The target is a lipocalin-like protein from Sphingobacterium.

Target sequence: MITQLQKQYGGTWIDRKTTRCLQITFDNDQFVTIIDWTRKYQSREHGDVYKAYIKKDTLVMPEDKDHHAPYSEITIENNKLIYRTKSTGIQKISIWDKQVFSRK

Starting nanobody, numbered sequentially along the chain: EVQLVESGGGLVQPGGSLRLSCAASGRTYSIREIGWFRQAPGQEREFVALIYIFDGSTDYSDSAKGRFTISRDNAKNTVYLQMNSLKPEDTGVYFCAASDFRKEGEEYWGQGTQVTVSS

Computed backbone of the complex, before any changes:
């Protein structure tokens, strides 16, 4: 079960349009660590590091207002990593954004 | 942080055109959307147009549809608002604004550029 999720999600993913990269490492059966950087502007060592909860087949990052973290979900669909973020935009309307990543 | 600087405002006659520019600098890779708002004297600031950075999709207010076009030059981190068929009711201060996809609640605003449509 967890080994299958590690094979699906684990490793490094890139959105080639923006050069945003995600490195996903499984800590245990409840959490993953994500290193998030934009290669064009940052090295991996200067990227953002955060945790996601494993909820069935989905990686979940709950909203955290104290750290200005939006709610996000990550899934795998057709061998692509789909990163969905729900946040309030400049129109004061809560919307979902979708960003698609390929394996590196 | 992100800094936004508007330019291109001015005085124009009804029926004329103006092109506004919004130049972004700083941590521009975290911008999710850039848009334009305007504020006439004695009125609340209202939405005009926006463009989403990741997929290039756009949204317009009812008053802007068919007359205004928002576009982006990815190489220069600049967003444009082409305003055609200008009317006196388009008069106001136009602000560029952006949101951050990595920081919830973070908004960036320019200082504004004046657009005056008058005979």
């Amino acid at each position: 079960m967890i080994t299958q999720l590690q094979k699906q999600y684990g490793g490094t993913w890139i959105d080639r349009k923006t050069t945003r990269c995600l490195q996903i490492t499984f800590d245990n059966d409840q959490f993953v660590t994500i290193i998030d950087w934009t290669r064009k502007y940052q090295s991996r060592e200067h990227g953002d590091v955060y945790k996601a909860y494993i909820k069935k087949d989905t990686l979940v990052m709950p909203e955290d207002k104290d750290h200005h973290a939006p709610y996000s979900e990550i899934t795998i669909e057709n061998n692509k990593l789909i990163y969905r973020t729900k946040s309030t935009g400049i129109q004061k309307i809560s919307i979902w954004d979708k960003q698609v990543f390929s394996r590196k | 942080e992100v800094q936004l600087v508007e330019s291109g405002g001015g005085l124009v006659q009804p029926g004329g055109s103006l092109r506004l520019s919004c130049a972004a600098s700083g941590r521009t890779y975290s911008i999710r959307e850039i848009g334009w708002f305007r504020q006439a004297p004695g009125q609340e600031r209202e939405f005009v147009a926006l463009i989403y950075i990741f997929d290039g999709s756009t949204d317009y207010s009812d008053s802007a549809k068919g007359r205004f076009t928002i576009s982006r030059d990815n190489a220069k981190n600049t967003v444009y608002l082409q305003m055609n068929s200008l009317k006196p009711e388009d008069t106001g201060v136009y602000f560029c604004a952006a949101s951050d996809f990595r920081k919830e609640g973070e908004e960036y605003w320019g200082q504004g550029t004046q657009v005056t449509v008058s005979s």

All structures here, and all judgments of how a mutation affects binding, are computed rather than measured.

In round 1, E33W, E104S and E106H together are expected to lower affinity sharply. In the baseline, initially the starting nanobody, CDR1 Glu33 hydrogen-bonds to the backbone of target Ile90. CDR3 Glu104 bonds to the backbone of target His68 and Thr88, while Glu106 only grazes His68. The variant has no reliable pose, so lost hydrogen bonds are only a plausible cause.

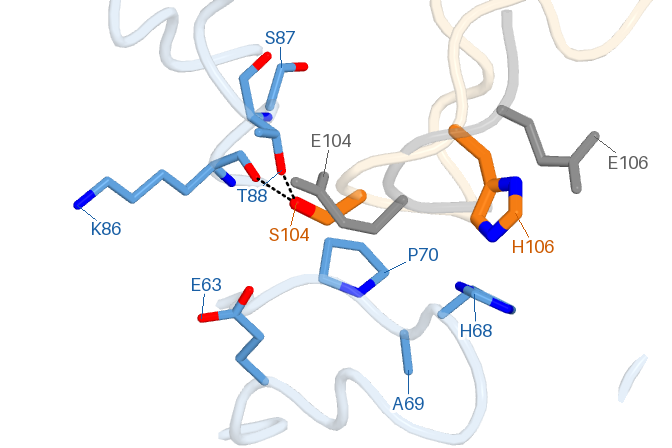
E104S and E106H near target His68, Pro70 and Thr88, with old side chains gray, new ones orange and target residues blue. Each close-up shows one of several predicted models, with close polar atoms joined by dashes; some don't hold up in repeat predictions, and the text doesn't count them.

Round 2 tries K103P and E104L, and the predicted result is far worse than the baseline. CDR3 Lys103 hardly touches target His68, but proline could constrain the loop beside it, while leucine removes the polar tip of binder Glu104. With no dependable pose, these effects cannot be separated.

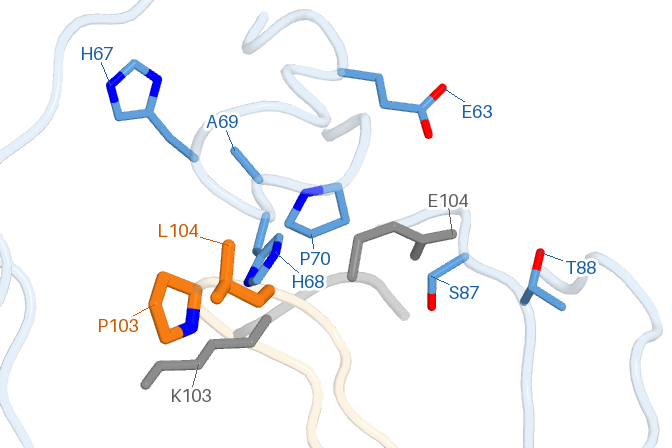
K103P and E104L laid onto the earlier pose, near target His68, Pro70 and Thr88.

In round 3, R102G with E107I greatly weakens the modelled interaction. CDR3 Arg102 forms salt bridges with target Asp36 and Asp48, and CDR3 Glu107 pairs with target Lys92. Neither replacement carries a charge, which may be why the variant finds no convincing placement.

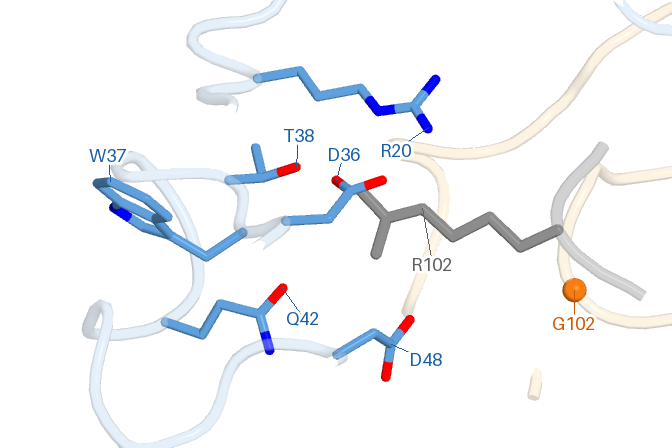
R102G near target Arg20, Asp36, Thr38 and Asp48.

In the models for round 4, the Y29S and Y52H variant binds less favorably than the baseline. CDR1 Tyr29 rests against target Thr38, Tyr41 and Gln42, whereas serine reaches only Thr38. In CDR2, His52 merely brushes target Ile95, where tyrosine packed. Both mutations appear to give up buried surface with little in return.

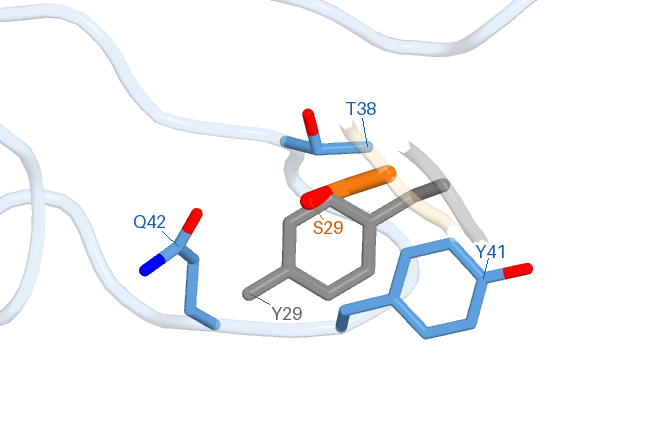
Y29S near target Thr38, Tyr41 and Gln42.

Round 5 applies Y29F, R32E and Y52L, yielding a much looser predicted binder with no trustworthy pose. CDR1 Arg32 normally hydrogen-bonds to target Ser87 and pairs with target Asp97, so glutamate would bring like charges together. That is a natural suspect, although the binder's Tyr29 and Tyr52 contacts are altered too.

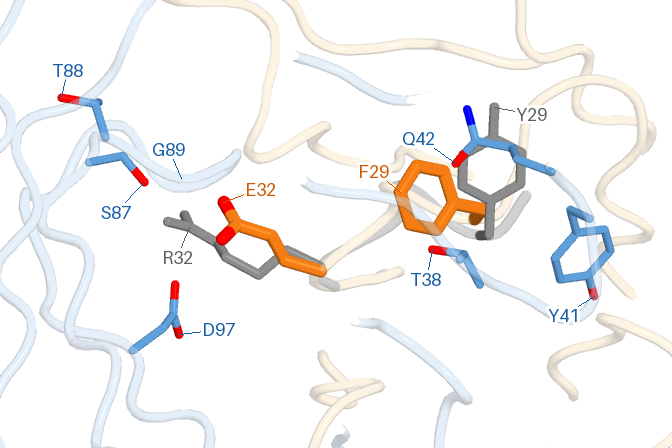
R32E and Y29F laid onto the earlier pose, near target Tyr41, Ser87 and Asp97.

With R32S, Y52L and E106L in round 6, the complex is predicted to form far less readily. Its geometry is uncertain, but serine cannot reproduce the reach or charge of binder Arg32. Removing that arginine may be costly even without repulsion, though this round also shares Y52L with the previous one.

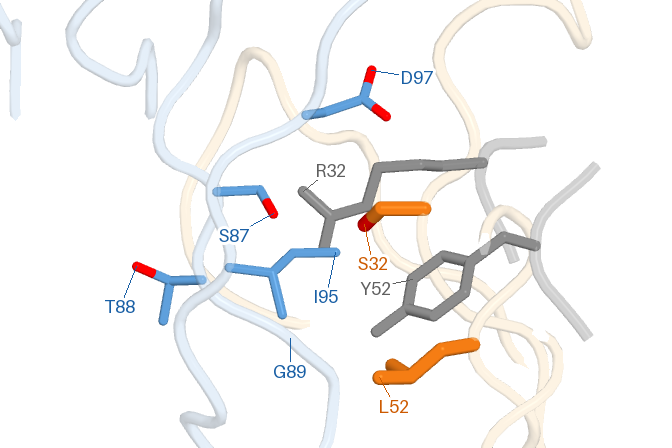
R32S and Y52L near target Ser87, Ile95 and Asp97.

Round 7 combines E33R and Y52R, which are expected to lower affinity. They replace the binder glutamate that bonds to target Ile90 and the tyrosine that leans on target Ile95. Both add positive charge near the binder's own Arg32, but no reliable pose shows whether that matters.

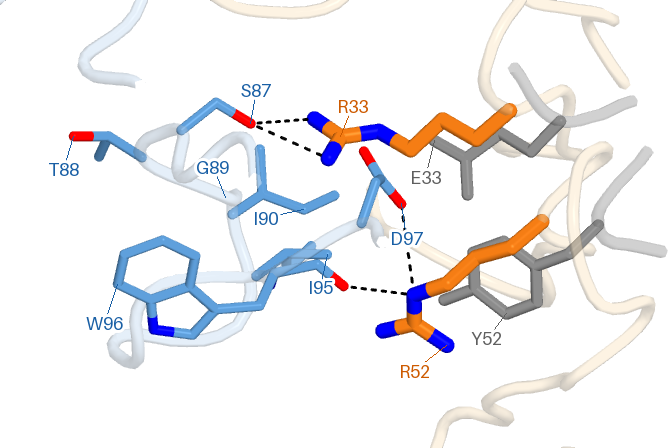
E33R and Y52R near target Ile90, Ile95 and Asp97.

Against the baseline, E33M with K103L in round 8 is computed to be far worse, again without a settled pose. Methionine could pack against target Ile90 but is a poor substitute for glutamate as a hydrogen-bond acceptor. Since binder Lys103 makes so little contact, Glu33 is the likelier loss.

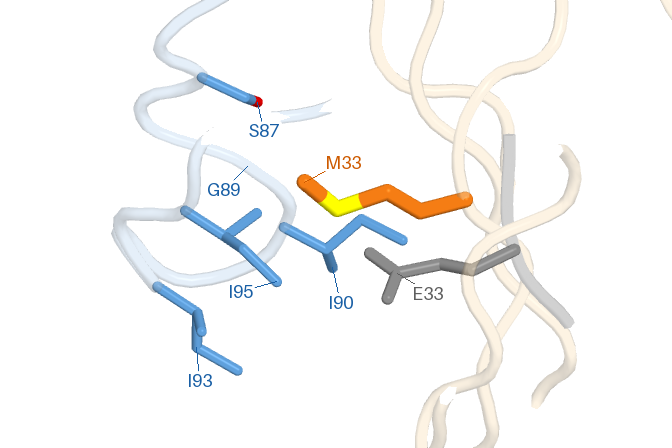
E33M near target Gly89, Ile90 and Ile95.

In round 9, T28I, Y52R and F101I strengthen the predicted interaction. CDR1 Ile28 packs against target Tyr41, which threonine only skimmed, a sensible match of aliphatic and aromatic surfaces. Binder Arg52 and CDR3 Ile101 actually make lighter contact with target Ile95 and Arg20, respectively, than the aromatic residues they replace. Elsewhere, binder Glu33 and Leu50 gain packing on target Gly89 and Ile90. The credit cannot be divided, and all three mutations enter the baseline.

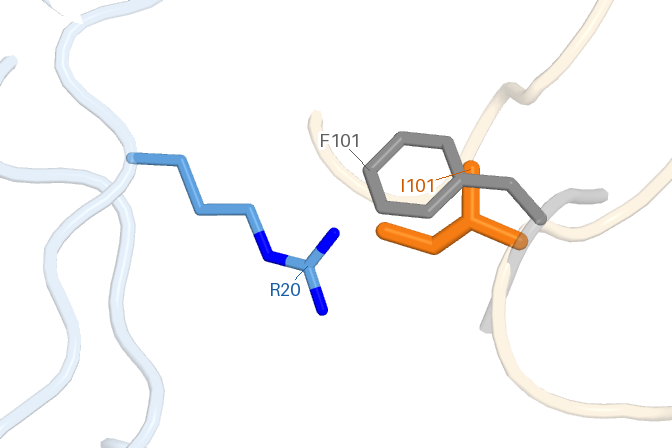
F101I beside target Arg20.

Modelled in round 10, the G35F and E107V variant binds far less favorably than this new baseline. Binder Gly35 lies just within reach of target Ile90, where a phenyl ring may not fit. Valine also removes the salt bridge from binder Glu107 to target Lys92. No firm pose emerges to distinguish crowding from lost charge.

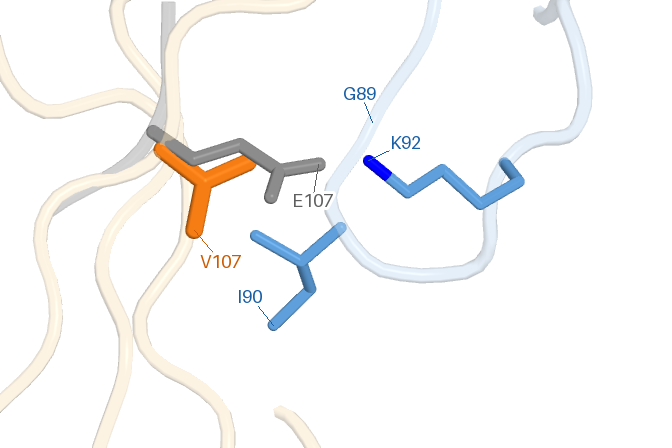
E107V laid onto the earlier pose, near target Gly89, Ile90 and Lys92.

Round 11 introduces D55R, D59S and E104R, giving a much weaker predicted binder that cannot be placed reliably. Binder Asp55 has no persistent target contact, and Asp59 only grazes target Gln91. Binder Glu104, however, sits among target His68, Pro70, Ser87 and Thr88, hydrogen-bonding to Thr88. A longer side chain that donates hydrogen bonds probably suits this niche poorly.

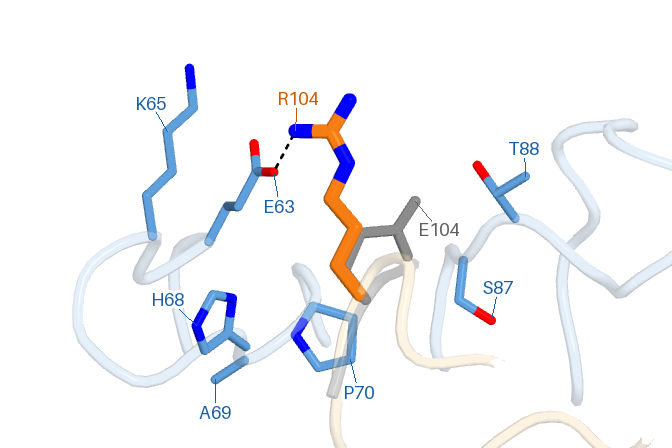
E104R near target Glu63, His68, Pro70 and Thr88.

With F54G and R102L in round 12, the modelled complex forms less readily. CDR2 Gly54 keeps a backbone hydrogen bond to target Lys17 but loses phenylalanine's packing on target Gln99. Binder Leu102 trades salt bridges to target Asp36 and Asp48 for simple packing on Asp48. Either loss could contribute.

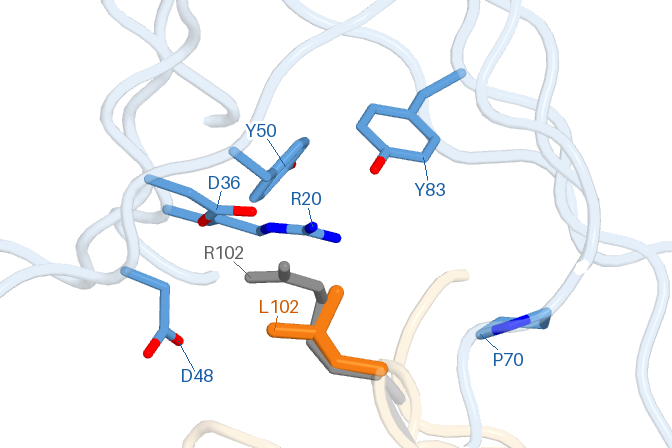
R102L near target Arg20, Asp36, Asp48 and Tyr50.

In round 13, Y29N and E104D are expected to reduce affinity. Binder Asn29 gains a hydrogen bond to target Asp36 and still touches Thr38, but gives up tyrosine's packing on Tyr41 and Gln42. Binder Asp104 preserves the hydrogen bonds of glutamate, yet loses packing on target His68 and Thr88 and lies near the like-charged Glu63. Keeping a charge does not guarantee keeping the fit.

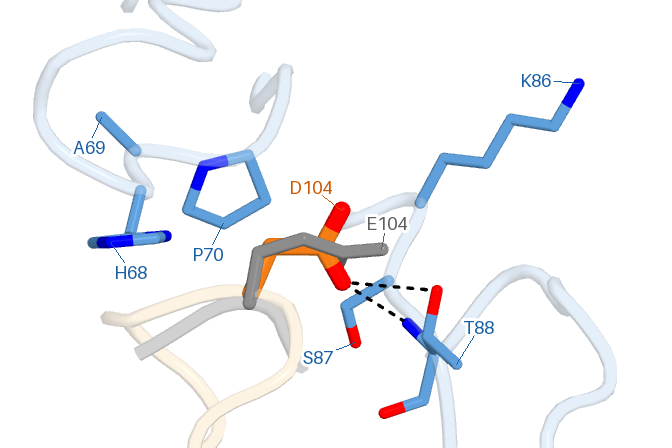
E104D near target His68, Pro70, Ser87 and Thr88.

Round 14 pairs S30R with R102L, and the prediction is better than the baseline. CDR1 Ser30 had no lasting contact, whereas Arg30 forms a salt bridge with target Asp48, a link that binder Arg27 now loses. Leu102 again packs on Asp48, and no longer holds a positive charge beside target Arg20 as Arg102 did. The contrast with round 12 suggests that leucine works when another residue supplies the charge, although keeping binder Phe54 may matter too. Both mutations are carried forward.

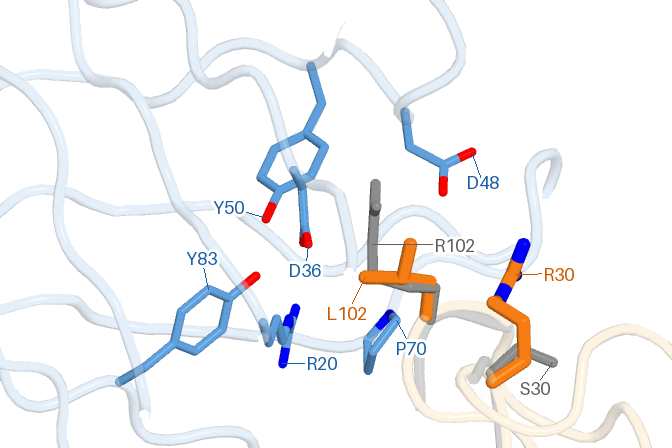
R102L and S30R near target Arg20, Asp36, Asp48 and Tyr50.

In round 15, Y29N with F54S greatly strengthens the computed interaction. Where binder Tyr29 only packed, Asn29 hydrogen-bonds to target Asp36, Gln42 and Asp48, lies against Trp37, and uses its backbone to bond to Thr38 and Gln42. Its small amide can both donate and accept, which suits this polar patch. Binder Ser54 gives up a backbone bond to target Lys17, but bonds to Asp97 and the Lys98 backbone while still touching Gln99. Binder Arg27 also regains target Asp48 and reaches the backbone of His46 and Gly47, although Arg32 loses its salt bridge to Asp97.

The same Y29N made a much sparser network in round 13. Perhaps replacing binder Arg102 has freed target Asp36 and Asp48, but the accompanying mutations differ, so this remains an inference. Both mutations join the baseline.

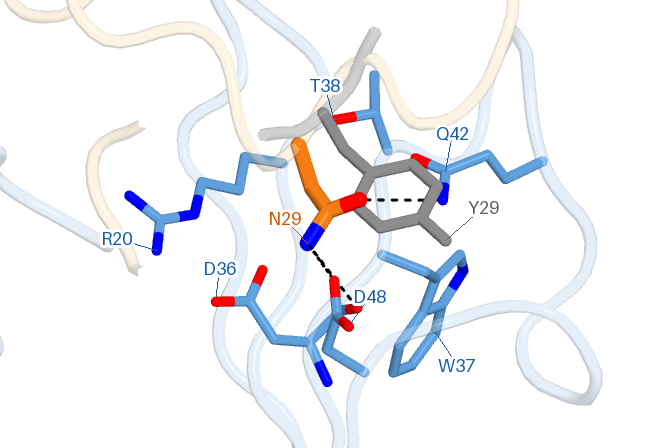
Y29N with the old binder laid onto the new pose, near target Asp36, Thr38, Gln42 and Asp48.

In the models for round 16, the D59K, L102R and E104L variant binds far less favorably than the baseline. Binder Lys59 gains a hydrogen bond to target Gln91, and Arg102 pairs with target Asp48 while keeping leucine's contact with Tyr50. Binder Leu104 packs widely, including on target His68 and Pro70, but loses the hydrogen bonds to Thr88. Binder Arg27 and Ser54 also lose bonds to the target backbone. The new contacts apparently fail to compensate.

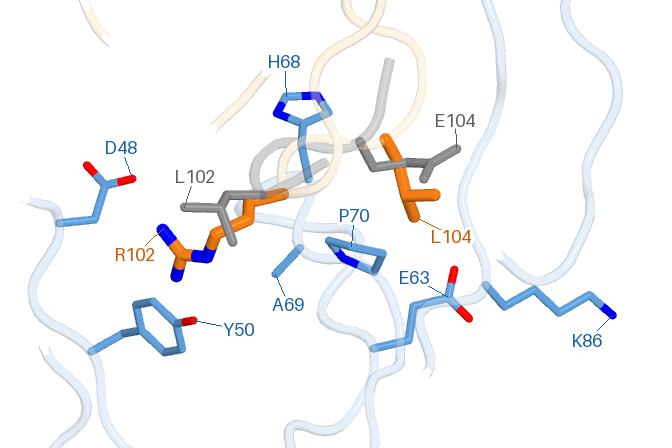
E104L and L102R near target Asp48, Tyr50, His68 and Pro70.

Round 17 applies just L102R and E104L, yielding a looser predicted binder than the baseline. Here binder Arg102 only packs on target Tyr50, with no salt bridge, and Leu104 again lacks the bonds to target Thr88. The smaller penalty suggests that D59K added to the cost in round 16 despite its hydrogen bond, for reasons the contacts leave unclear.

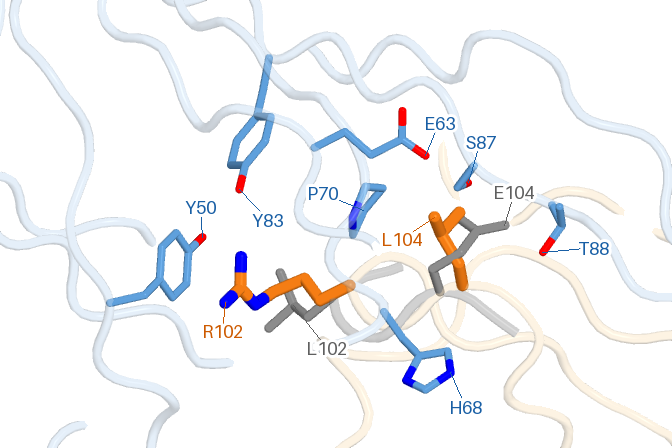
E104L and L102R near target Tyr50, His68, Pro70 and Thr88.

With I53W and E104L in round 18, the complex is predicted to form less readily. CDR2 Trp53 packs on target Thr18 just as isoleucine does, so its bulk finds no new partner. Binder Leu104 keeps its backbone bond to target His68 but again loses Thr88, and framework Asn77 loses a bond to target Tyr41.

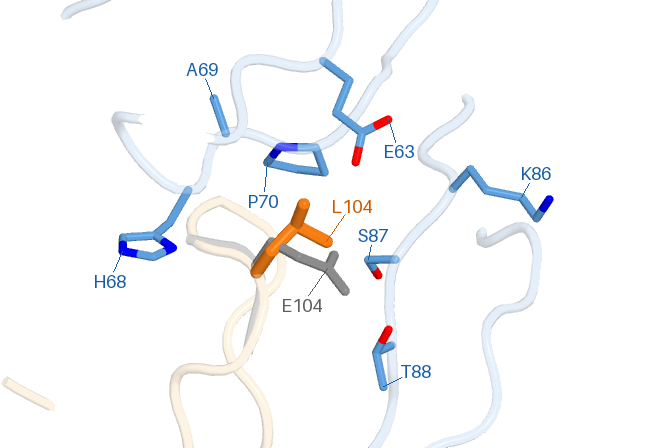
E104L near target Glu63, His68, Pro70 and Thr88.

In round 19, E104L and E107L are expected to lower affinity. Binder Leu104 retains the backbone bond to target His68 and packs on Pro70 and Ser87, but has no hold on Thr88. Binder Leu107 exchanges the salt bridge with target Lys92 for packing on Ile90. In both places, nonpolar contact seems a poor return for a specific polar interaction.

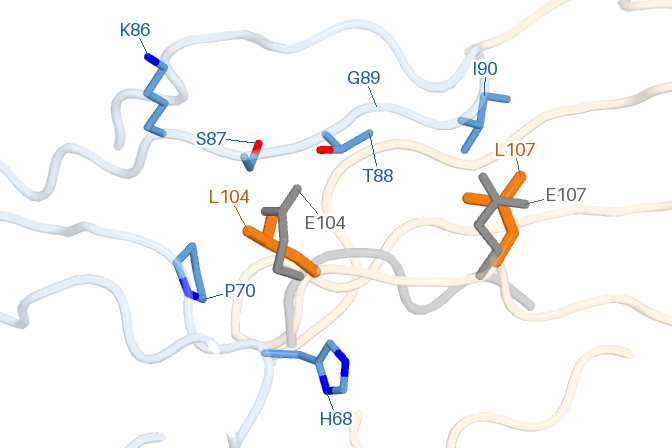
E104L and E107L near target His68, Pro70, Thr88 and Ile90.

The best design is therefore the one from round 15, which carries T28I, Y29N, S30R, Y52R, F54S, F101I and R102L. It has a confidently modelled interface and is predicted to bind far better than the starting nanobody.

Final sequence: EVQLVESGGGLVQPGGSLRLSCAASGRINRIREIGWFRQAPGQEREFVALIRISDGSTDYSDSAKGRFTISRDNAKNTVYLQMNSLKPEDTGVYFCAASDILKEGEEYWGQGTQVTVSS

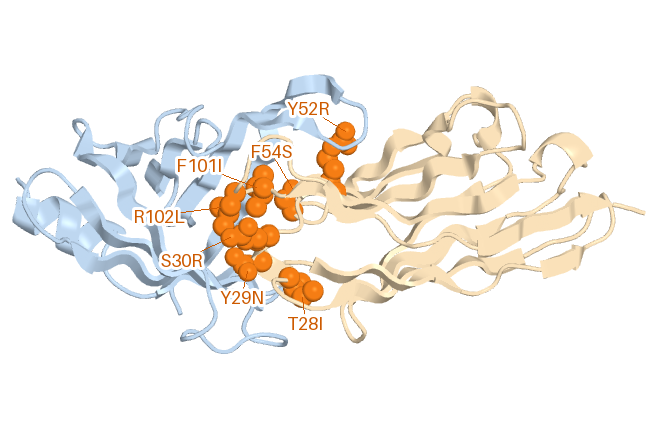
The whole final complex, with the target pale blue, the binder pale orange and the side chains that differ from the start as orange spheres.

The predictions favor a binder that meets the target's acidic patch at Asp36 and Asp48 through CDR1. That means a small amide at binder position 29, arginines at 27 and 30, and an aliphatic residue at 28 against target Tyr41. In that setting, position 102 is well served by leucine lying on target Asp48 and Tyr50. In CDR2, a small hydroxyl at 54 can reach target Asp97 and the Lys98 backbone.

The models also favor keeping binder Arg32 against target Ser87 and Ile95, Glu33 at the Ile90 backbone, Glu104 between His68 and Thr88, and Glu107 paired with Lys92. Binder Phe37, Phe47 and Leu50 supply nonpolar cover for target Ile90 and Gln91. Every variant that replaced Arg32, Glu33, Glu104 or Glu107 was predicted to bind worse, though none changed that residue alone. The main things to avoid are trading these polar side chains for hydrophobic ones, reversing their charge, and shortening Glu104. Because Y29N and R102L each appear in both better and worse designs, the predictions support them as parts of this combination rather than as independent gains.